A glutamate sits in a loop just short of the target's C-terminus, followed only by a leucine and an isoleucine. This tail, with the neighbouring strands and helices, formed the site for a nanobody designed against a Nudix hydrolase domain-containing protein from Flavobacteriia. Every structure and binding outcome described here was computed, not measured.

Target sequence: MKKIYRQAVMAVILNPDKKFLIGYSPRDKSYKFPQGGLEKGEDTISCIKRELKEELDYHLEERDILNVYQEKIAYPFPPDVHPVFIGQQLKIVKIRYNPKSNIIPQDDEFSVLHWISPEEMNQYNFEYREKAYHRALEICELI

Starting nanobody: QVQLVESGGGLVQPGRSLRLSCAASGYDIDFWSAAWYRQAPGKQRELVASIIITGRTKYADSVKGRFTISRDNGKNTVYLQMNSLKPEDTAVYYCNVGKGRYWGQGTQVTVSS

Folding the sequences together gives this model.
Amino acid sequence: MKKIYRQAVMAVILNPDKKFLIGYSPRDKSYKFPQGGLEKGEDTISCIKRELKEELDYHLEERDILNVYQEKIAYPFPPDVHPVFIGQQLKIVKIRYNPKSNIIPQDDEFSVLHWISPEEMNQYNFEYREKAYHRALEICELI
Amino acid sequence: QVQLVESGGGLVQPGRSLRLSCAASGYDIDFWSAAWYRQAPGKQRELVASIIITGRTKYADSVKGRFTISRDNGKNTVYLQMNSLKPEDTAVYYCNVGKGRYWGQGTQVTVSS
């Protein structure tokens, strides 16, 4: 079987205090940023709009997209996480939080959400994603 | 459109101080990194100081301890406080927002007896 990296997007959503949003995934038993895989024919903007709506019931307006970065991050999957993919490559979308779009976690994806600062990262378990997420914060100029 | 306007440059004697300002309009720069670069005649433009969204700063070795970059949330403005100025600090100073995304026109700083 050919082993490939899943192509995905992730959101770095910043509130006015410059904290970013993370959520606990019961499936993964760890914290992660809002993220999801590209579907066939989908561009980055369409993908992140769909994922935020599906995961958080969050309506993303394009005017709140601060940047779509060209540099991707990547992390490998542990054994048996996915039958086809050996890891994930993610484009990063920096987003200004719109408080009129309430954030409501969807049961399957996130059980709890937190707004955190970079210094608080060590209080949360990101498992195999942690190193790549620190790189994402560097790319977004949060560290 | 985003506009960056530098001010505060001038002619000063060695050992004196200047404060440069970079006023932004058209965007809220608080969600972007900002930096000051300088370019002396015949030299390449060099990074002097930068400040990221969360407030962490970096400085060129030649200015550490003498220069301080800061920003004012309410005024959409980035500052460079330049203390203990030396003749080698003479340059045109440029404000930059978003890692080269937006540039000001530059302000001249001349340090001379």

Numbering runs sequentially along each chain and follows no antibody scheme. In the starting model, the binder's CDR1 residues Asp30, Phe31 and Trp32 lay across the target's strands, while Ser33 reached that glutamate, Glu141. The binder's CDR2 followed the target's tail, Glu141 to Ile143, and its CDR3 touched the target's Glu141 and Asn67. Each round mutated the running best and was judged against it.

Introduced together in round 1, Ser33Gln and Ile52Leu were a predicted setback for binding. The binder's Ser33 had hydrogen-bonded to the target's Glu141, and its Ile52 had rested against all of the tail. Glutamine is longer than serine, and leucine branches farther from the backbone than isoleucine, so either might have fitted poorly. The variant could not be placed reliably on the target, leaving no new contacts to inspect.

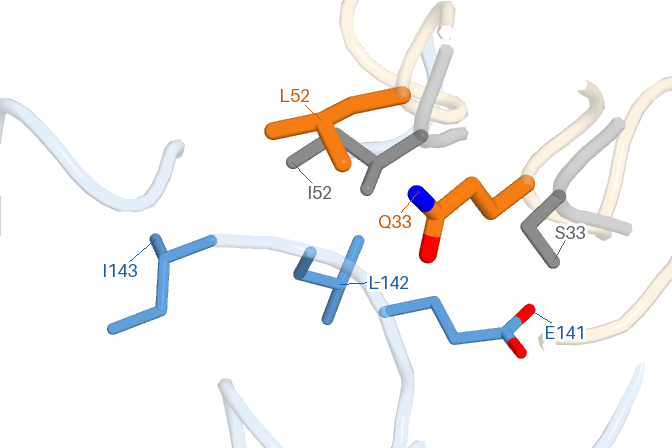
Ile52Leu and Ser33Gln beside the target's Glu141, Leu142 and Ile143, with old side chains gray, new ones orange and target residues blue. Dashes in these pictures mark polar contacts in a single prediction; the description keeps to bonds found in a majority of the models.

In round 2, the model suggested that Asp30Ile with Ile52Asp left affinity lower than before. The first mutation removed an acid beside the target's positively charged Lys18, and the second put an acid near the target's Glu141 and hydrophobic tail residues. Both looked electrostatically unfavourable, but no dependable binding geometry emerged to test that reading.

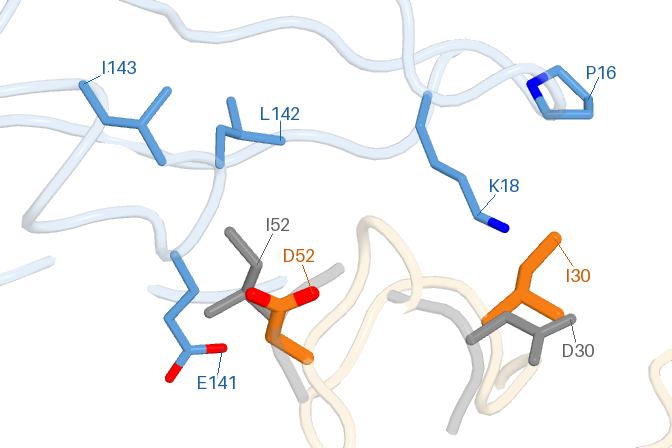
Ile52Asp and Asp30Ile with the target's Pro16, Lys18 and Glu141 to Ile143.

With Asp30Glu alone, in round 3, predicted recognition of the target deteriorated. The binder's Asp30 had leaned against the target's Lys18, and glutamate keeps the charge while adding just one methylene. The complex was again uncertain, and the known contacts did not explain why so mild a change should cost anything.

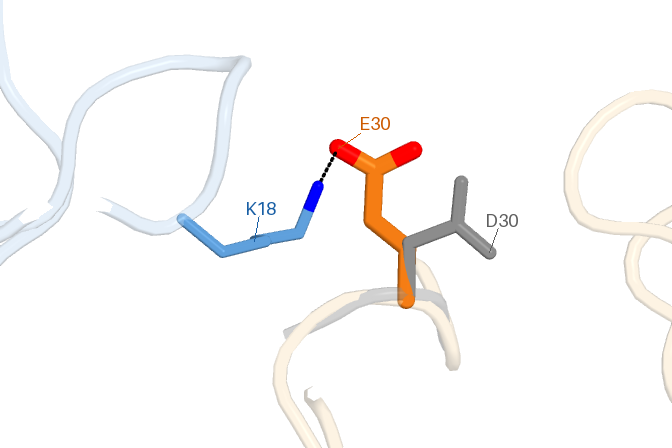
Asp30Glu next to the target's Lys18.

Round 4 combined Phe31Gln, Ser33Tyr and Lys99His, which were expected to leave the binder holding the target less tightly. The binder's Phe31 had nestled among the target's Leu14, Lys18, Leu66 and Arg96, where leucines and the aliphatic stems of basic residues suit an aromatic ring. Glutamine gave up that ring, while the other mutations altered residues touching the target's Glu141. With no trustworthy pose, the loss could not be assigned.

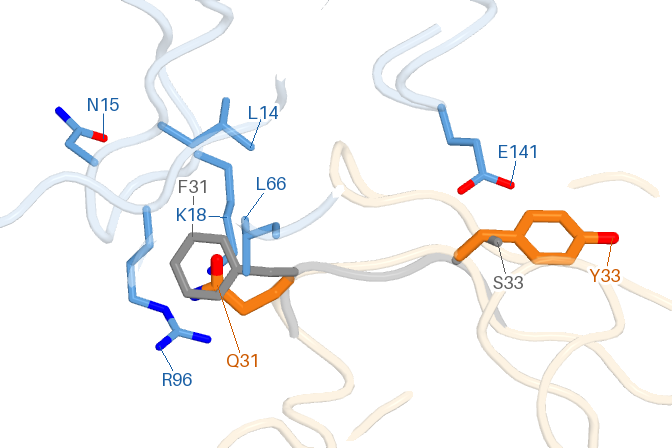
Phe31Gln and Ser33Tyr laid onto the earlier design's pose, with target residues including Leu14, Leu66, Arg96 and Glu141.

Ile52Asn, introduced by itself in round 5, was a setback for computed binding. A branched hydrocarbon lying along the target's tail became a polar amide, and the binder no longer settled convincingly. Asparagine perhaps offered too little nonpolar surface to the target's Leu142 and Ile143 without finding a compensating hydrogen bond.

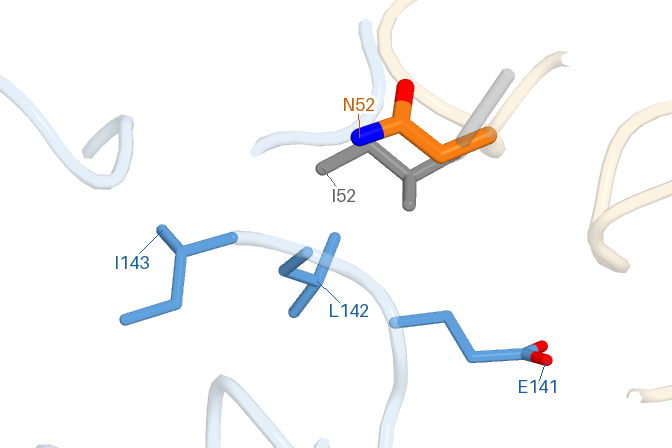
Ile52Asn alongside the target's Glu141, Leu142 and Ile143.

For round 6, the model put affinity lower than before with Ile52Leu and Lys99Val. Valine removed the long, positive side chain that had lain against the target's Glu141, and leucine reshaped the contact with the tail. The pose was unresolved, so either could have been responsible.

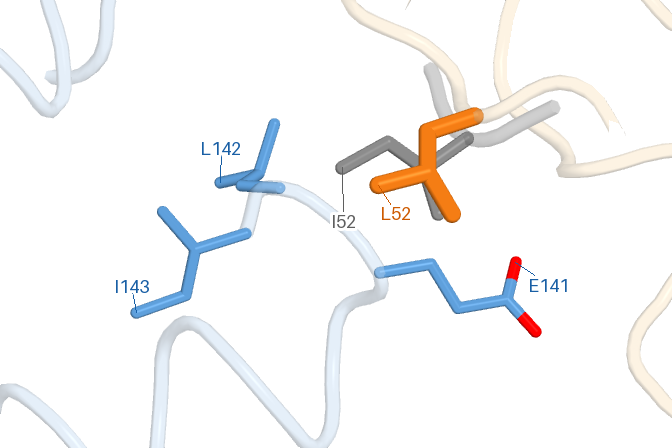
Ile52Leu against the target's tail, Glu141 to Ile143.

When Phe31Tyr and Ser33Ile were made in round 7, recognition was predicted to worsen. Tyrosine brought a hydroxyl to the patch around the target's Leu14 and Leu66, while isoleucine put a bulky, nonpolar group where serine had bonded to the target's Glu141. Crowding was plausible, though the binder's placement was too doubtful to show it. The starting design remained the running best.

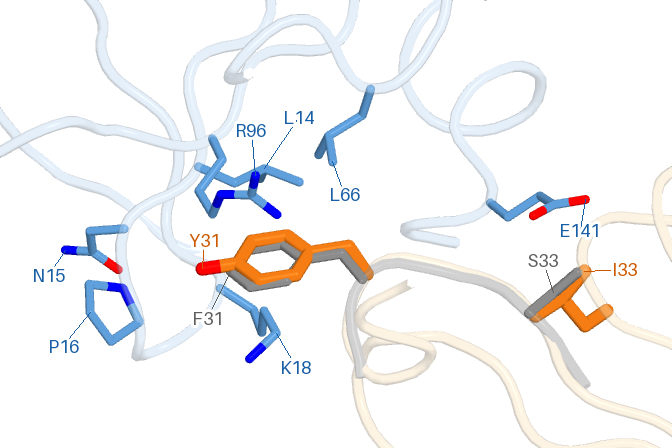
Phe31Tyr and Ser33Ile among target residues including Leu14, Lys18, Leu66, Arg96 and Glu141.

Round 8 combined Ile52Thr and Ile53Val, which were expected to leave the binder holding the target more tightly. Thr52 stayed against the target's Ile143 and formed a new hydrogen bond to the backbone of Leu142. Val53 lost touch with the target's Lys94 but kept Lys18, Leu142 and the backbone-to-backbone bond with Glu141. The binder's Arg56 also came to rest on the target's Ile143.

Threonine branches at the beta carbon, like isoleucine, but is smaller and carries a hydroxyl, which suits a loop with exposed backbone. The slimmer pair may have let CDR2 sit closer, although neither mutation was tested alone. Both were carried forward.

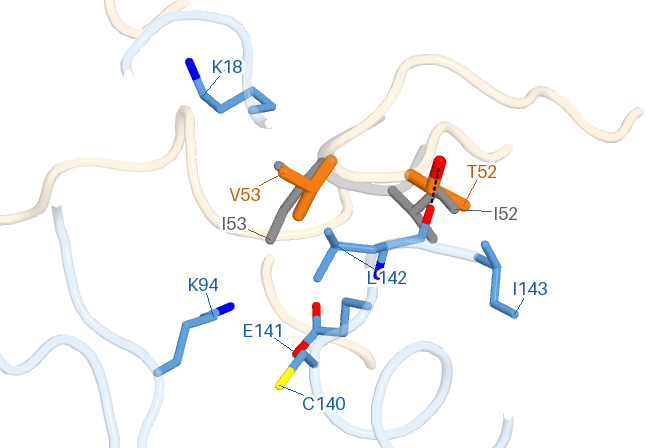
Ile53Val and Ile52Thr with the target's Lys18, Lys94 and Cys140 to Ile143.

Introduced in round 9, Ser33Tyr and Thr52Asn were a large predicted setback. The binder's Ser33 had been bonding to the target's Glu141 through both backbone and side chain, and its Thr52 to the backbone of Leu142. Both replacements can form hydrogen bonds, yet no credible complex resulted. Size and geometry apparently mattered more than simply having a polar group.

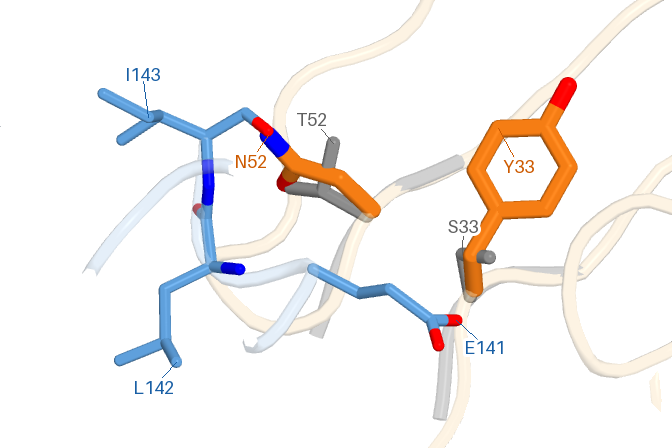
Thr52Asn and Ser33Tyr laid onto the earlier design's pose, beside the target's Glu141, Leu142 and Ile143.

In round 10, the model suggested that Trp32Phe left affinity far higher than before. Tryptophan had lain against the target's Leu66 and Asn67, whereas phenylalanine kept Leu66 and met Lys94. Elsewhere, the binder's Thr52 gained contact with the target's Leu142, and its Arg101 recovered a hydrogen bond to Asn67 seen in the starting model. The smaller ring probably fitted the strand surface better and let the neighbouring loops settle. As the only change, it earned the credit, and it joined the running best.

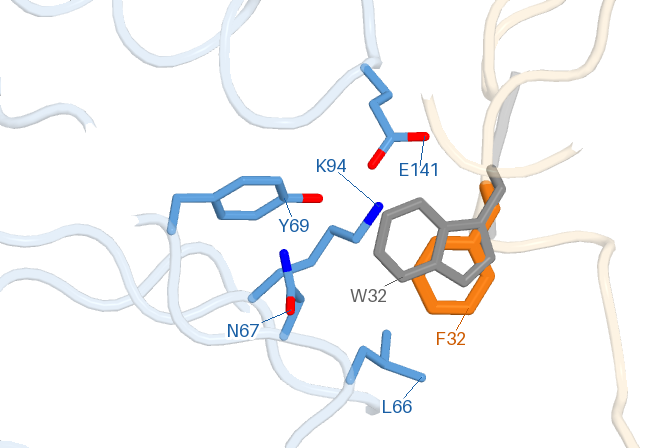
Trp32Phe near the target's Leu66, Asn67, Tyr69, Lys94 and Glu141.

With Ser33Gly and Arg101His, in round 11, predicted recognition deteriorated sharply. Gly33 kept only the backbone bond to the target's Glu141, and the shorter His101 merely grazed Asn67. The binder's unchanged Thr52 also lost both its hydrogen bond and its nonpolar contact with the target's Leu142. Glycine's flexibility may have loosened the interface, but the lost arginine could equally have mattered.

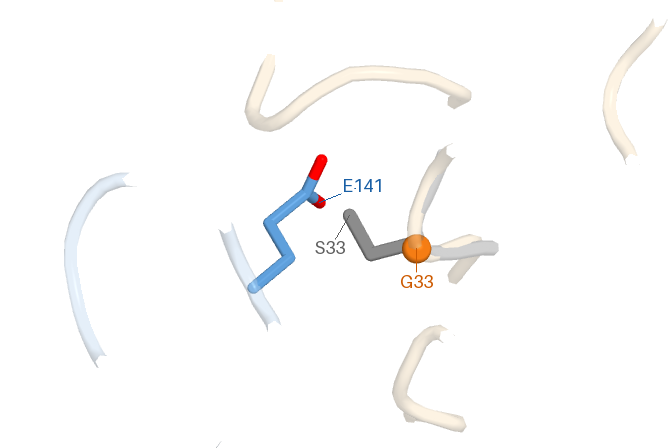
Ser33Gly beside the target's Glu141.

Round 12 combined Asp30Glu, Thr52Ile and Val53Ile, which were expected to leave binding much weaker. Glu30 preserved the salt bridge that Asp30 was by then making with the target's Lys18. In CDR2, however, Ile52 only brushed the tail, and the backbone bonds from positions 52 and 53 to the target's Leu142 and Glu141 were gone. The binder shifted, its Thr54 slipped off the target's Leu142, and its Arg56 lost a salt bridge to Glu119 and contact with Ile143. This pointed to the restored isoleucines as the likelier cause, consistent with round 8.

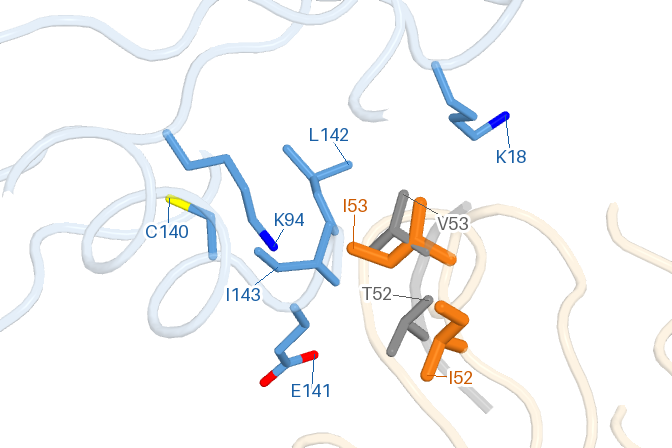
Val53Ile and Thr52Ile with the target's Lys18, Lys94 and Cys140 to Ile143.

Introduced alone in round 13, Ser33Ala was roughly neutral for predicted binding. Alanine lost the side-chain hydrogen bond to the target's Glu141 but kept the backbone bond and the close contact, and the binder's Phe32 now touched that glutamate too. The hydroxyl therefore seemed dispensable, and a small side chain sufficient. Serine stayed in the running best.

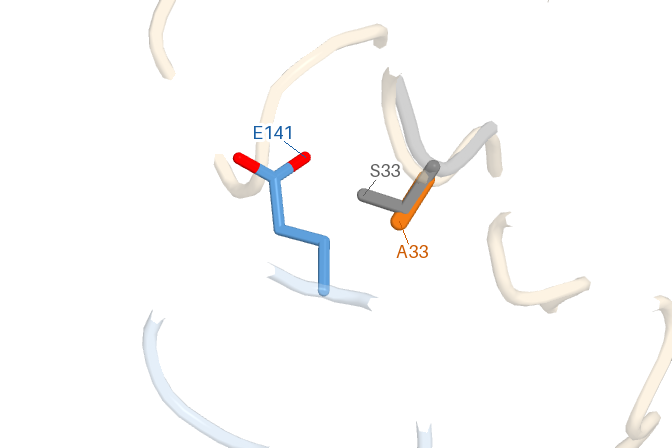
Ser33Ala next to the target's Glu141.

For round 14, the model put affinity far lower with Tyr27Phe, Phe32Leu and Thr52Tyr. The binder's position 27 lost what had been only a glancing contact with the target's Leu66. Leu32 left Leu66 and scarcely reached Lys94, suggesting that it could not replace a flat ring. Tyr52 lay against the target's Glu141 and Ile143 without the bond to Leu142, and the binder's Arg56 came away from Ile143. Both strands and tail lost contacts, so no single mutation could be blamed.

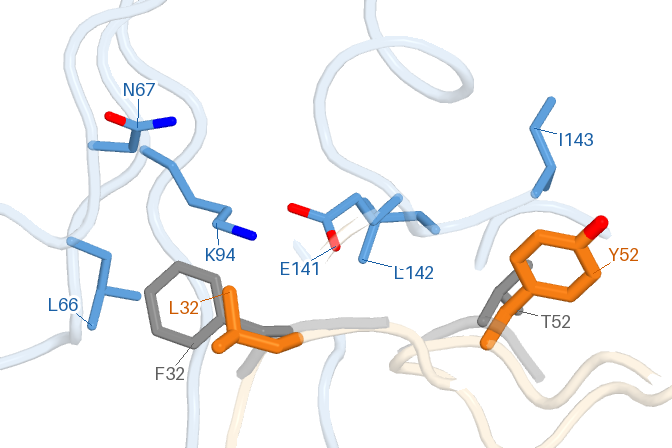
Thr52Tyr and Phe32Leu with the target's Leu66, Asn67, Lys94 and Glu141 to Ile143.

When Lys99Arg was made in round 15, predicted recognition continued essentially unaltered. Like the lysine it replaced, arginine lay along the target's Glu141 and hydrogen-bonded to the backbone of Glu138. Either long, positive side chain seemed able to serve this acidic corner, and the running best was unchanged.

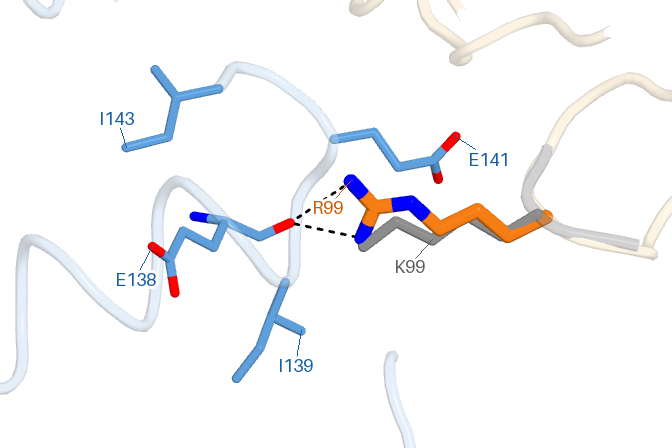
Lys99Arg near the target's Glu138, Ile139, Glu141 and Ile143.

Round 16 combined Asp30Glu, Arg56Tyr and Lys99Arg, which were expected to leave the binder holding the target more tightly. Glu30 maintained the salt bridge to the target's Lys18. Tyr56 traded arginine's salt bridge with the target's Glu119 for a hydrogen bond, and its ring lay against both Glu119 and Ile143. Arg99 added a bond to the backbone of the target's Ile143.

Tyrosine suits a spot where an acid adjoins a hydrophobic residue. It was a tempting explanation, since the other two mutations had not helped singly, but those tests used earlier designs and Arg56Tyr was never isolated. All three were carried forward.

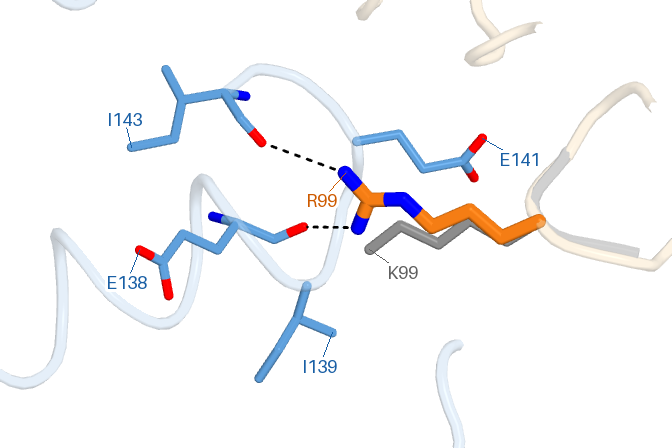
Lys99Arg with the target's Glu138, Ile139, Glu141 and Ile143.

Introduced in round 17, Gly98Val was a large setback for computed binding. Valine, like glycine, hardly touched the target's Glu141, and the changes appeared in its neighbours. The binder's Arg99 swapped its bond to the backbone of the target's Ile143 for one to Ile139, and its Arg101 lost Asn67. Glycine allows backbone angles that valine resists, so the mutation probably reshaped CDR3.

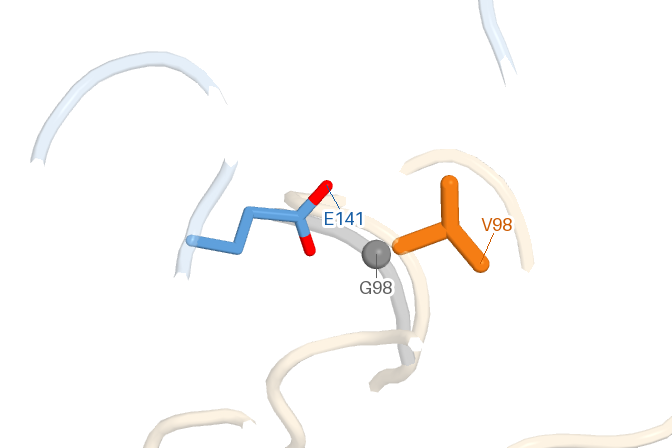
Gly98Val near the target's Glu141.

In round 18, the model suggested that Phe31Tyr, Thr52Leu and Tyr56Phe left affinity far lower than before. Tyr31 reproduced the phenylalanine's contacts, and the binder's Asp28 gained a salt bridge to the target's Arg96. Leu52, however, kept only the target's Ile143, and Phe56 made no lasting contact at all. The loss of the two CDR2 hydroxyls, which had bonded to the target's Leu142 backbone and Glu119, was the likeliest explanation.

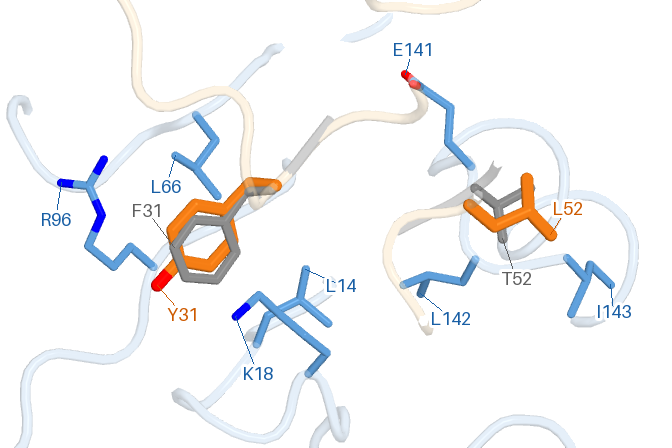
Phe31Tyr and Thr52Leu with the target's Leu14, Lys18, Leu66, Arg96 and Glu141 to Ile143.

The best design overall came from round 16 and carried Asp30Glu, Trp32Phe, Ile52Thr, Ile53Val, Arg56Tyr and Lys99Arg. Its predicted binding was far better than that of the starting nanobody, and its interface was modelled with confidence.

Final sequence: QVQLVESGGGLVQPGRSLRLSCAASGYDIEFFSAAWYRQAPGKQRELVASITVTGYTKYADSVKGRFTISRDNGKNTVYLQMNSLKPEDTAVYYCNVGRGRYWGQGTQVTVSS

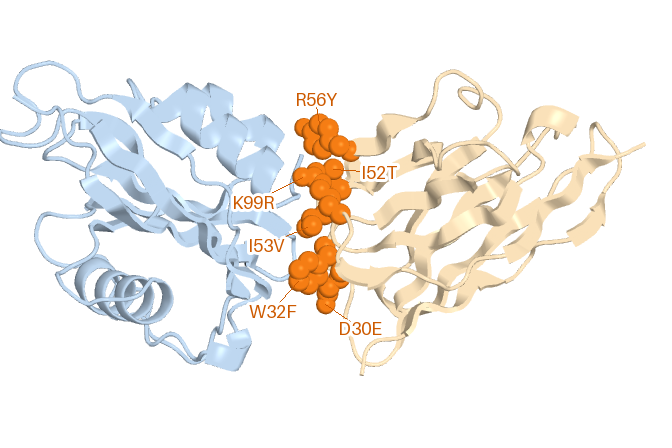
The whole final complex, with the target pale blue, the binder pale orange and side chains that differ from the start shown as orange spheres.

Taken together, the predictions favoured a binder that covered the target's strands with aromatic rings and held its tail through backbone hydrogen bonds. On the strands, that meant phenylalanines at binder positions 31 and 32 around the target's Leu66, with the clearest single gain coming from phenylalanine in place of tryptophan at 32. An acid at 30 paired with the target's Lys18, although glutamate showed no advantage of its own over aspartate.

Along the tail, the predictions favoured serine or alanine at binder position 33, against the target's Glu141, and the compact pair Thr52 and Val53, with Thr54 also bonding to the backbone of the target's Leu142. Tyrosine at 56 spanned the target's Glu119 and Ile143. In CDR3, they favoured glycine at 98, lysine or arginine at 99, and an Arg101 able to reach the target's Asn67. The changes to avoid were bulk at 33, valine at 98 and any of the tested replacements for Thr52, bearing in mind that most of those at 33 and 52 were judged only alongside other mutations.